Binding a copper ion binding protein from Zymomonas

The target was a copper ion binding protein from Zymomonas, or possibly one domain of it: MTRLIIQVDGMHCEHCVKAIENGLGQLDGITEVKVSLKNKAVTVDYSAEKITEEAIRKEIEDLGYEVQG

The starting design was an 80-residue minibinder: SRNETFEELFARFDRLKARAGDSALSRRLVRRIENVRIRVAAAQAAGVPFATIEANFKGLLIRLLRDLRRQIRRDLYAPR

The site on the target had two neighboring parts. One ran from the end of a helix, with K58, the acidic E61 and D62, and L63, into a loop carrying G64, Y65 and E66. The other lay around G10 and H12 in a separate loop. The binder faced this surface with its second and third helices and the loop between them.

Each mutant below was made from the best design so far and compared with it. All structures and changes in binding were computed, and none was confirmed by measurement.

Versus the starting design, R32E was predicted to bind far worse. R32, in the binder's second helix, had rested against the target's D62, and with glutamate there the binder had no reliable modelled position on the target. The likely cause was repulsion from placing a negative charge beside an acidic patch.

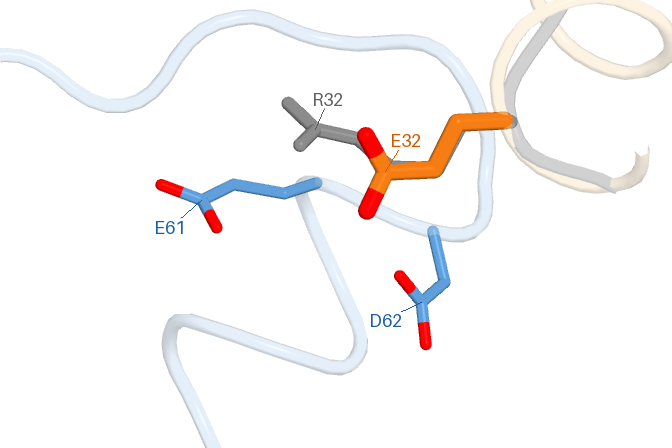
R32E laid onto the earlier design's pose, with the old side chain in gray, the new one in orange and target residues E61 and D62 in blue. These views use one predicted model apiece and draw its polar contacts as dashes; some don't hold up in repeat predictions, and the text doesn't count them.

The R39F mutant looked like a far worse binder than the start in the predictions. R39, also in the second helix, had lain against the target's G64 and Y65, hydrogen bonding to Y65 and the backbone of L63. No convincing complex emerged with phenylalanine, whose rigid ring could not make those bonds and may have been too bulky.

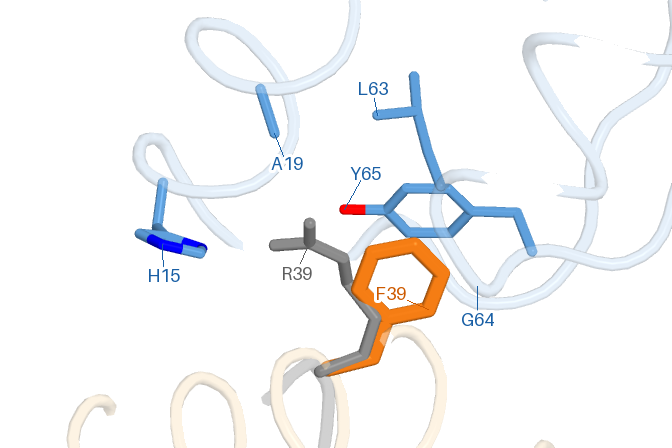
R39F laid onto the earlier pose, with target residues H15, A19, L63, G64 and Y65.

V48T was worth a look, because it sharply impaired predicted binding. V48, in the binder's loop, had pressed against the target's H12, and the mutant could not be placed with confidence. Threonine is about the size of valine but trades a methyl for a hydroxyl, which suggested that this contact needed a nonpolar surface.

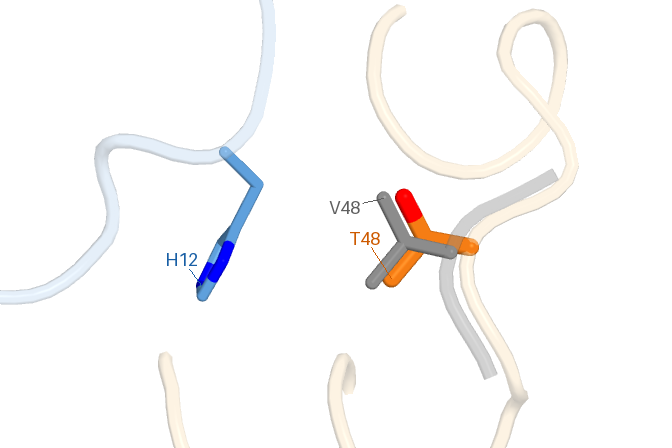
V48T laid onto the earlier pose, with target residue H12.

Basically, R39M pushed predicted binding a long way down, and left the binder's placement uncertain. Methionine keeps much of arginine's length and flexibility but lacks the charged tip that can bond to the target's L63 and Y65. It may have taken up room without offering enough in return.

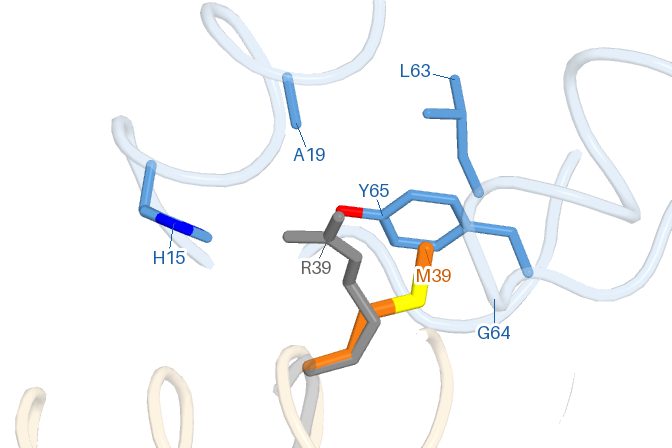
R39M laid onto the earlier pose, with target residues H15, A19, L63, G64 and Y65.

Versus the start, still the best design so far, V48N was predicted to bind far worse. Replacing the valine that touched the target's H12 again gave no dependable complex. Asparagine is polar, like threonine, strengthening the inference that this loop position needed to be hydrophobic.

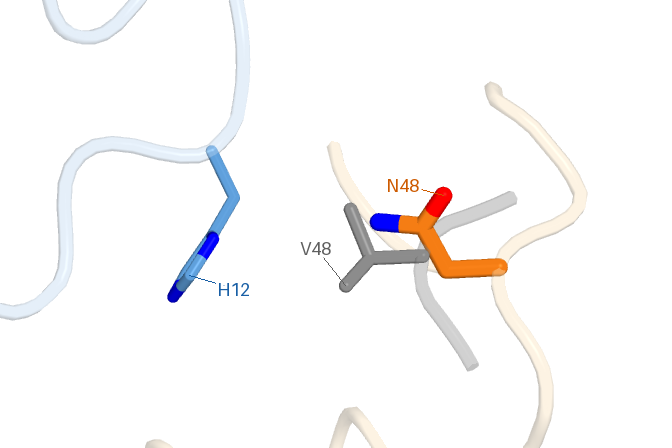
Close-up of V48N with target residue H12.

The A43N mutant looked like a better predicted binder than the start. A43, in the second helix, had made no consistent contact, whereas asparagine grazed the target's G10, H12 and C16. Elsewhere, the binder's T52 came to rest on H12, and its R39 lost the hydrogen bond to the target's Y65. The binder may have settled differently against the H12 loop, though such light contacts did not fully explain the gain. A43N was carried forward.

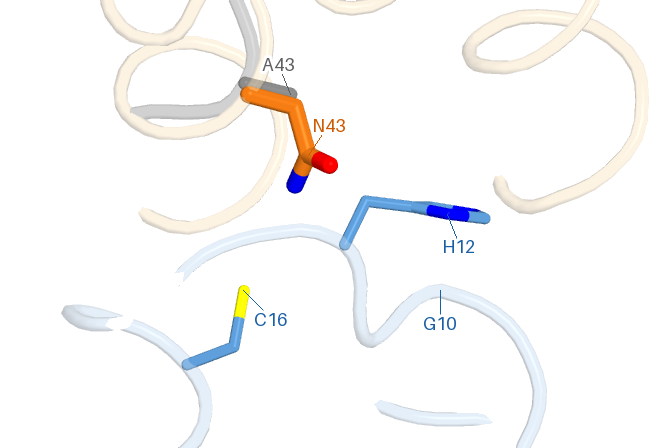
Close-up of A43N with target residues G10, H12 and C16.

R39N was worth a look, because it improved predicted binding over the A43N design. Arginine had bonded to the target's L63 backbone and leaned on G64 and Y65. Asparagine kept the L63 bond and the Y65 packing, and added hydrogen bonds to H15, Y65 and the G64 backbone. The binder's F57 and L60 also came into contact with Y65, so the shorter side chain may have let the third helix move closer. R39N/A43N became the best design so far.

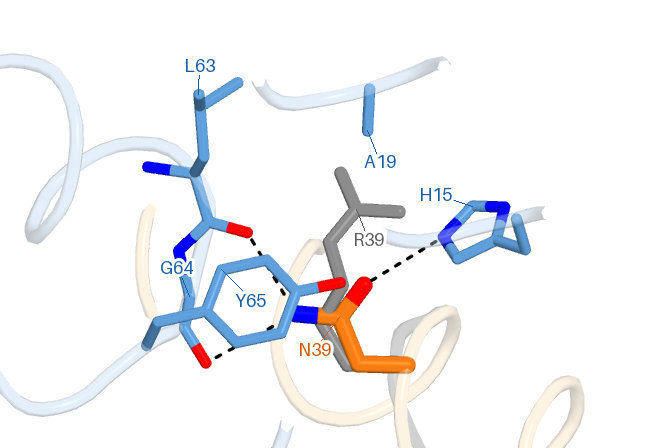
Close-up of R39N with target residues H15, A19, L63, G64 and Y65.

Basically, R28W sent computed binding steeply downward. R28, in the second helix, had formed a salt bridge with the target's D62 while lying against the target's K58, another positive charge. Tryptophan removed that awkward pairing along with the salt bridge, and no reliable binding arrangement was found. The attraction probably outweighed the repulsion, although the large ring may also have fitted poorly.

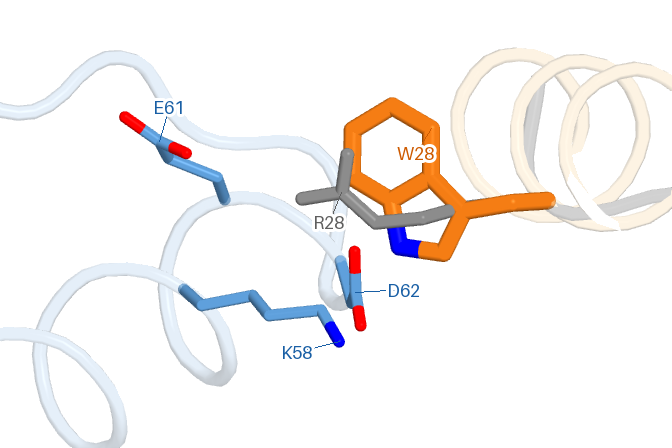
R28W laid onto the earlier pose, with target residues K58, E61 and D62.

Versus the best design so far, T52Y was predicted to bind worse. T52, in the binder's third helix, had sat against the target's H12, but tyrosine only brushed it. The larger residue made less contact, perhaps because its ring could not tuck in where the compact threonine had.

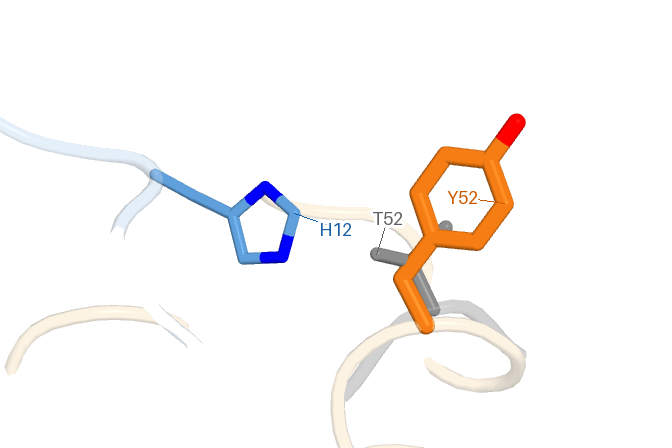
Close-up of T52Y with target residue H12.

The N56F mutant looked, as modelled, like a worse binder than the best design so far. N56, in the third helix, had touched the target's D9 and G10 and hydrogen bonded to H12. Phenylalanine touched the same residues without the bond. A bulky nonpolar ring seemed a poor match for this polar stretch of loop.

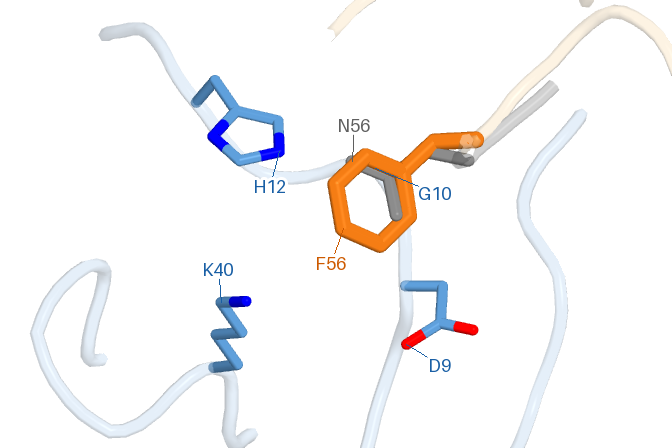
Close-up of N56F with target residues D9, G10, H12 and K40.

N39F deserved a look, because it severely impaired predicted binding. It removed the asparagine that had bonded to the target's H15, Y65 and nearby backbone, and the resulting complex was too uncertain to interpret. Phenylalanine had now fared badly here in two backgrounds, consistent with a shortage of space.

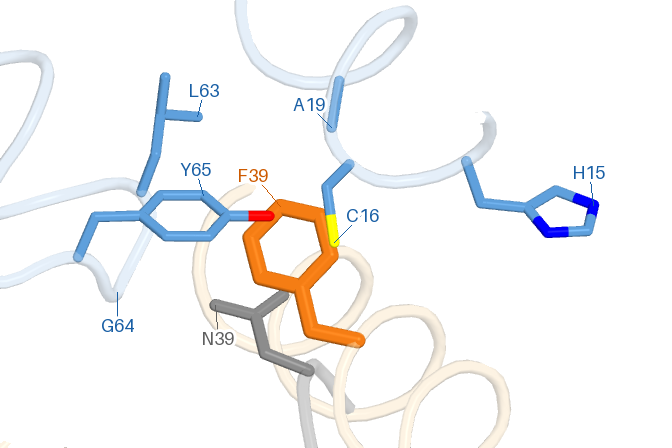
Close-up of N39F with target residues H15, C16, A19, L63, G64 and Y65.

Basically, R31E pushed predicted binding far downward. R31, in the second helix, had made a salt bridge with the target's D62, while glutamate found no lasting partner. As at position 32, an acid on the binder was probably repelled by the acids on the target.

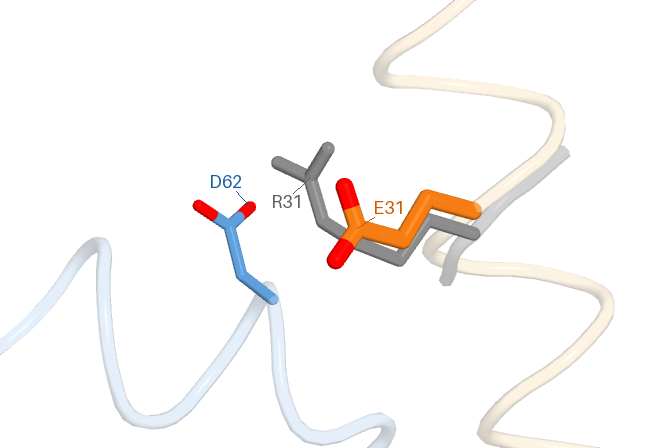
Close-up of R31E with target residue D62.

Versus the best design so far, N39Y was expected to bind far worse. Asparagine had nestled among the target's H15, L63, G64 and Y65, but tyrosine gave no trustworthy placement. Its hydroxyl can hydrogen bond, so the result pointed toward the size of the ring as the problem.

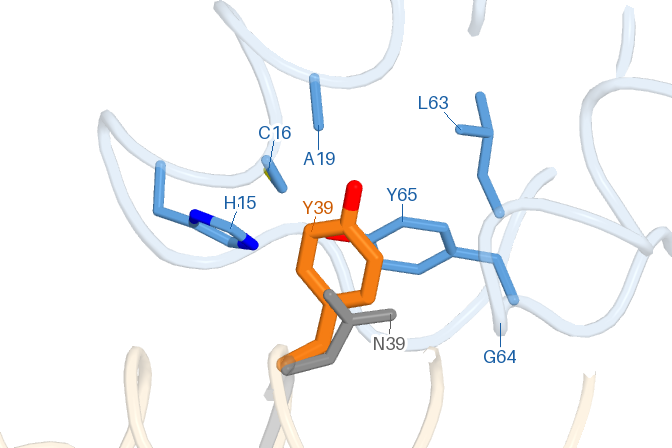
N39Y laid onto the earlier pose, with target residues H15, C16, A19, L63, G64 and Y65.

The R32D mutant looked like a far worse predicted binder than the best design so far. With aspartate replacing the arginine that had lain against the target's D62, the binder had no well-defined position. Both acids gave the same result here, which implicated their shared charge, though losing arginine's reach may have mattered too.

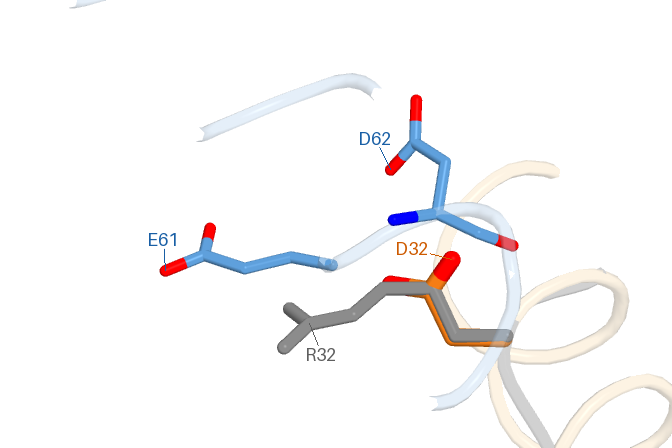
R32D laid onto the earlier pose, with target residues E61 and D62.

N56S was worth a look, because it improved computed binding. Serine kept asparagine's hydrogen bond to the target's H12 and exchanged the packing against D9 and G10 for a hydrogen bond to D9. The binder's A46 also gained a contact with the target's C13. Together with N56F, this suggested that a small polar side chain fitted best against the loop. R39N/A43N/N56S became the best design so far.

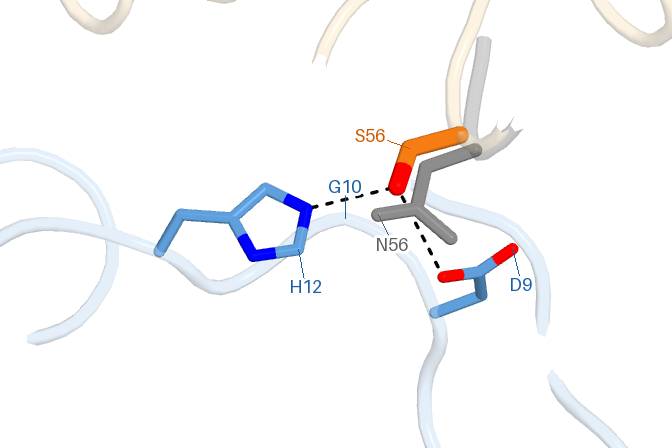
Close-up of N56S with target residues D9, G10 and H12.

Basically, N39V left predicted binding about where it was. Valine stayed against the target's Y65 but made none of asparagine's hydrogen bonds. The binder's F57 and L60 also lost touch with Y65, and its R31 lost the salt bridge to the target's D62. The contacts did not explain why so much could go at so little cost, but compactness may have mattered more at position 39 than hydrogen bonding. N39 was retained.

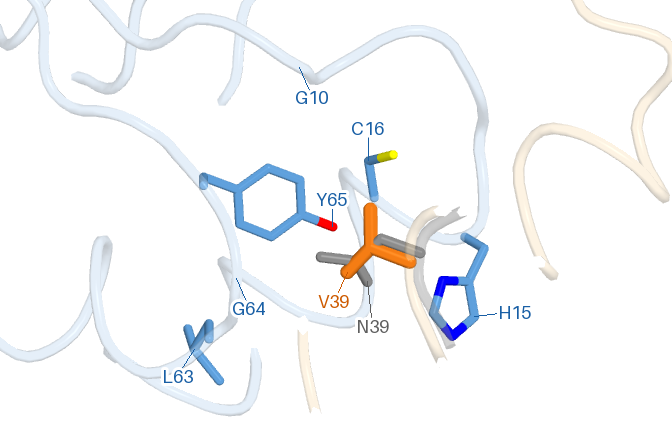
Close-up of N39V with target residues G10, H15, C16, L63, G64 and Y65.

Versus the best design so far, F57H was predicted to bind far worse. F57, in the third helix, had spanned the target's G10 and Y65, while histidine reached only G10. The binder's S56 lost its bond to the target's D9, and its R28 lost a salt bridge to E61, although its R32 gained salt bridges to E61 and D62. The smaller, more polar ring probably did less to join the two parts of the site.

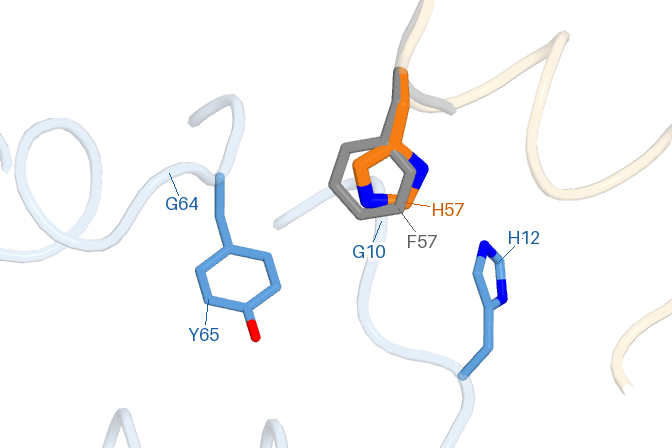
Close-up of F57H with target residues G10, H12, G64 and Y65.

The I38T mutant looked neither better nor worse than the best design so far in predicted binding. I38, in the second helix, had only skimmed the target's H15, and threonine made no persistent contact. The binder's R28 and R32 lost their contacts with the target's E61 without evident cost. Position 38 seemed peripheral, and the mutation was not kept.

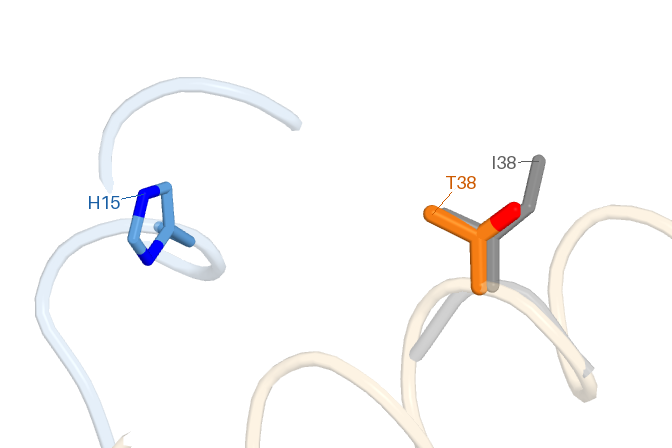
Close-up of I38T with target residue H15.

The best design overall was R39N/A43N/N56S, with a confidently modelled interface and far better predicted binding than the start: SRNETFEELFARFDRLKARAGDSALSRRLVRRIENVRINVAANQAAGVPFATIEASFKGLLIRLLRDLRRQIRRDLYAPR

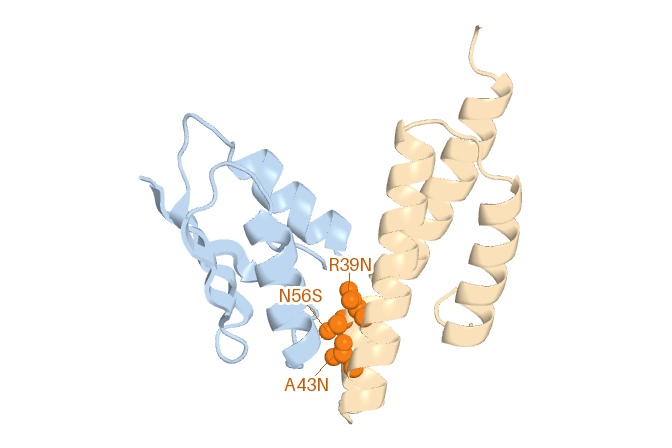
The whole final complex, with the target in pale blue, the binder in pale orange and the side chains changed by R39N/A43N/N56S as orange spheres.

Against this target, the predictions favored positive charge opposite E61 and D62, supplied by the binder's R28, R31 and R32. In the middle of the site, they favored a compact residue at binder position 39, either asparagine or valine, and phenylalanine at 57 reaching the target's G10 and Y65. Around the target's H12 loop, they favored modestly sized binder side chains: nonpolar valine at 48, threonine at 52, asparagine at 43 and a hydrogen-bonding serine at 56. The binder's N35, V36, A42, A46, L60 and R63 also lined the interface, but were never varied.

The predictions weighed against acids at binder positions 31 and 32, tryptophan at 28, methionine at 39, aromatic rings at 39, 52 and 56, and more polar replacements for V48 and F57.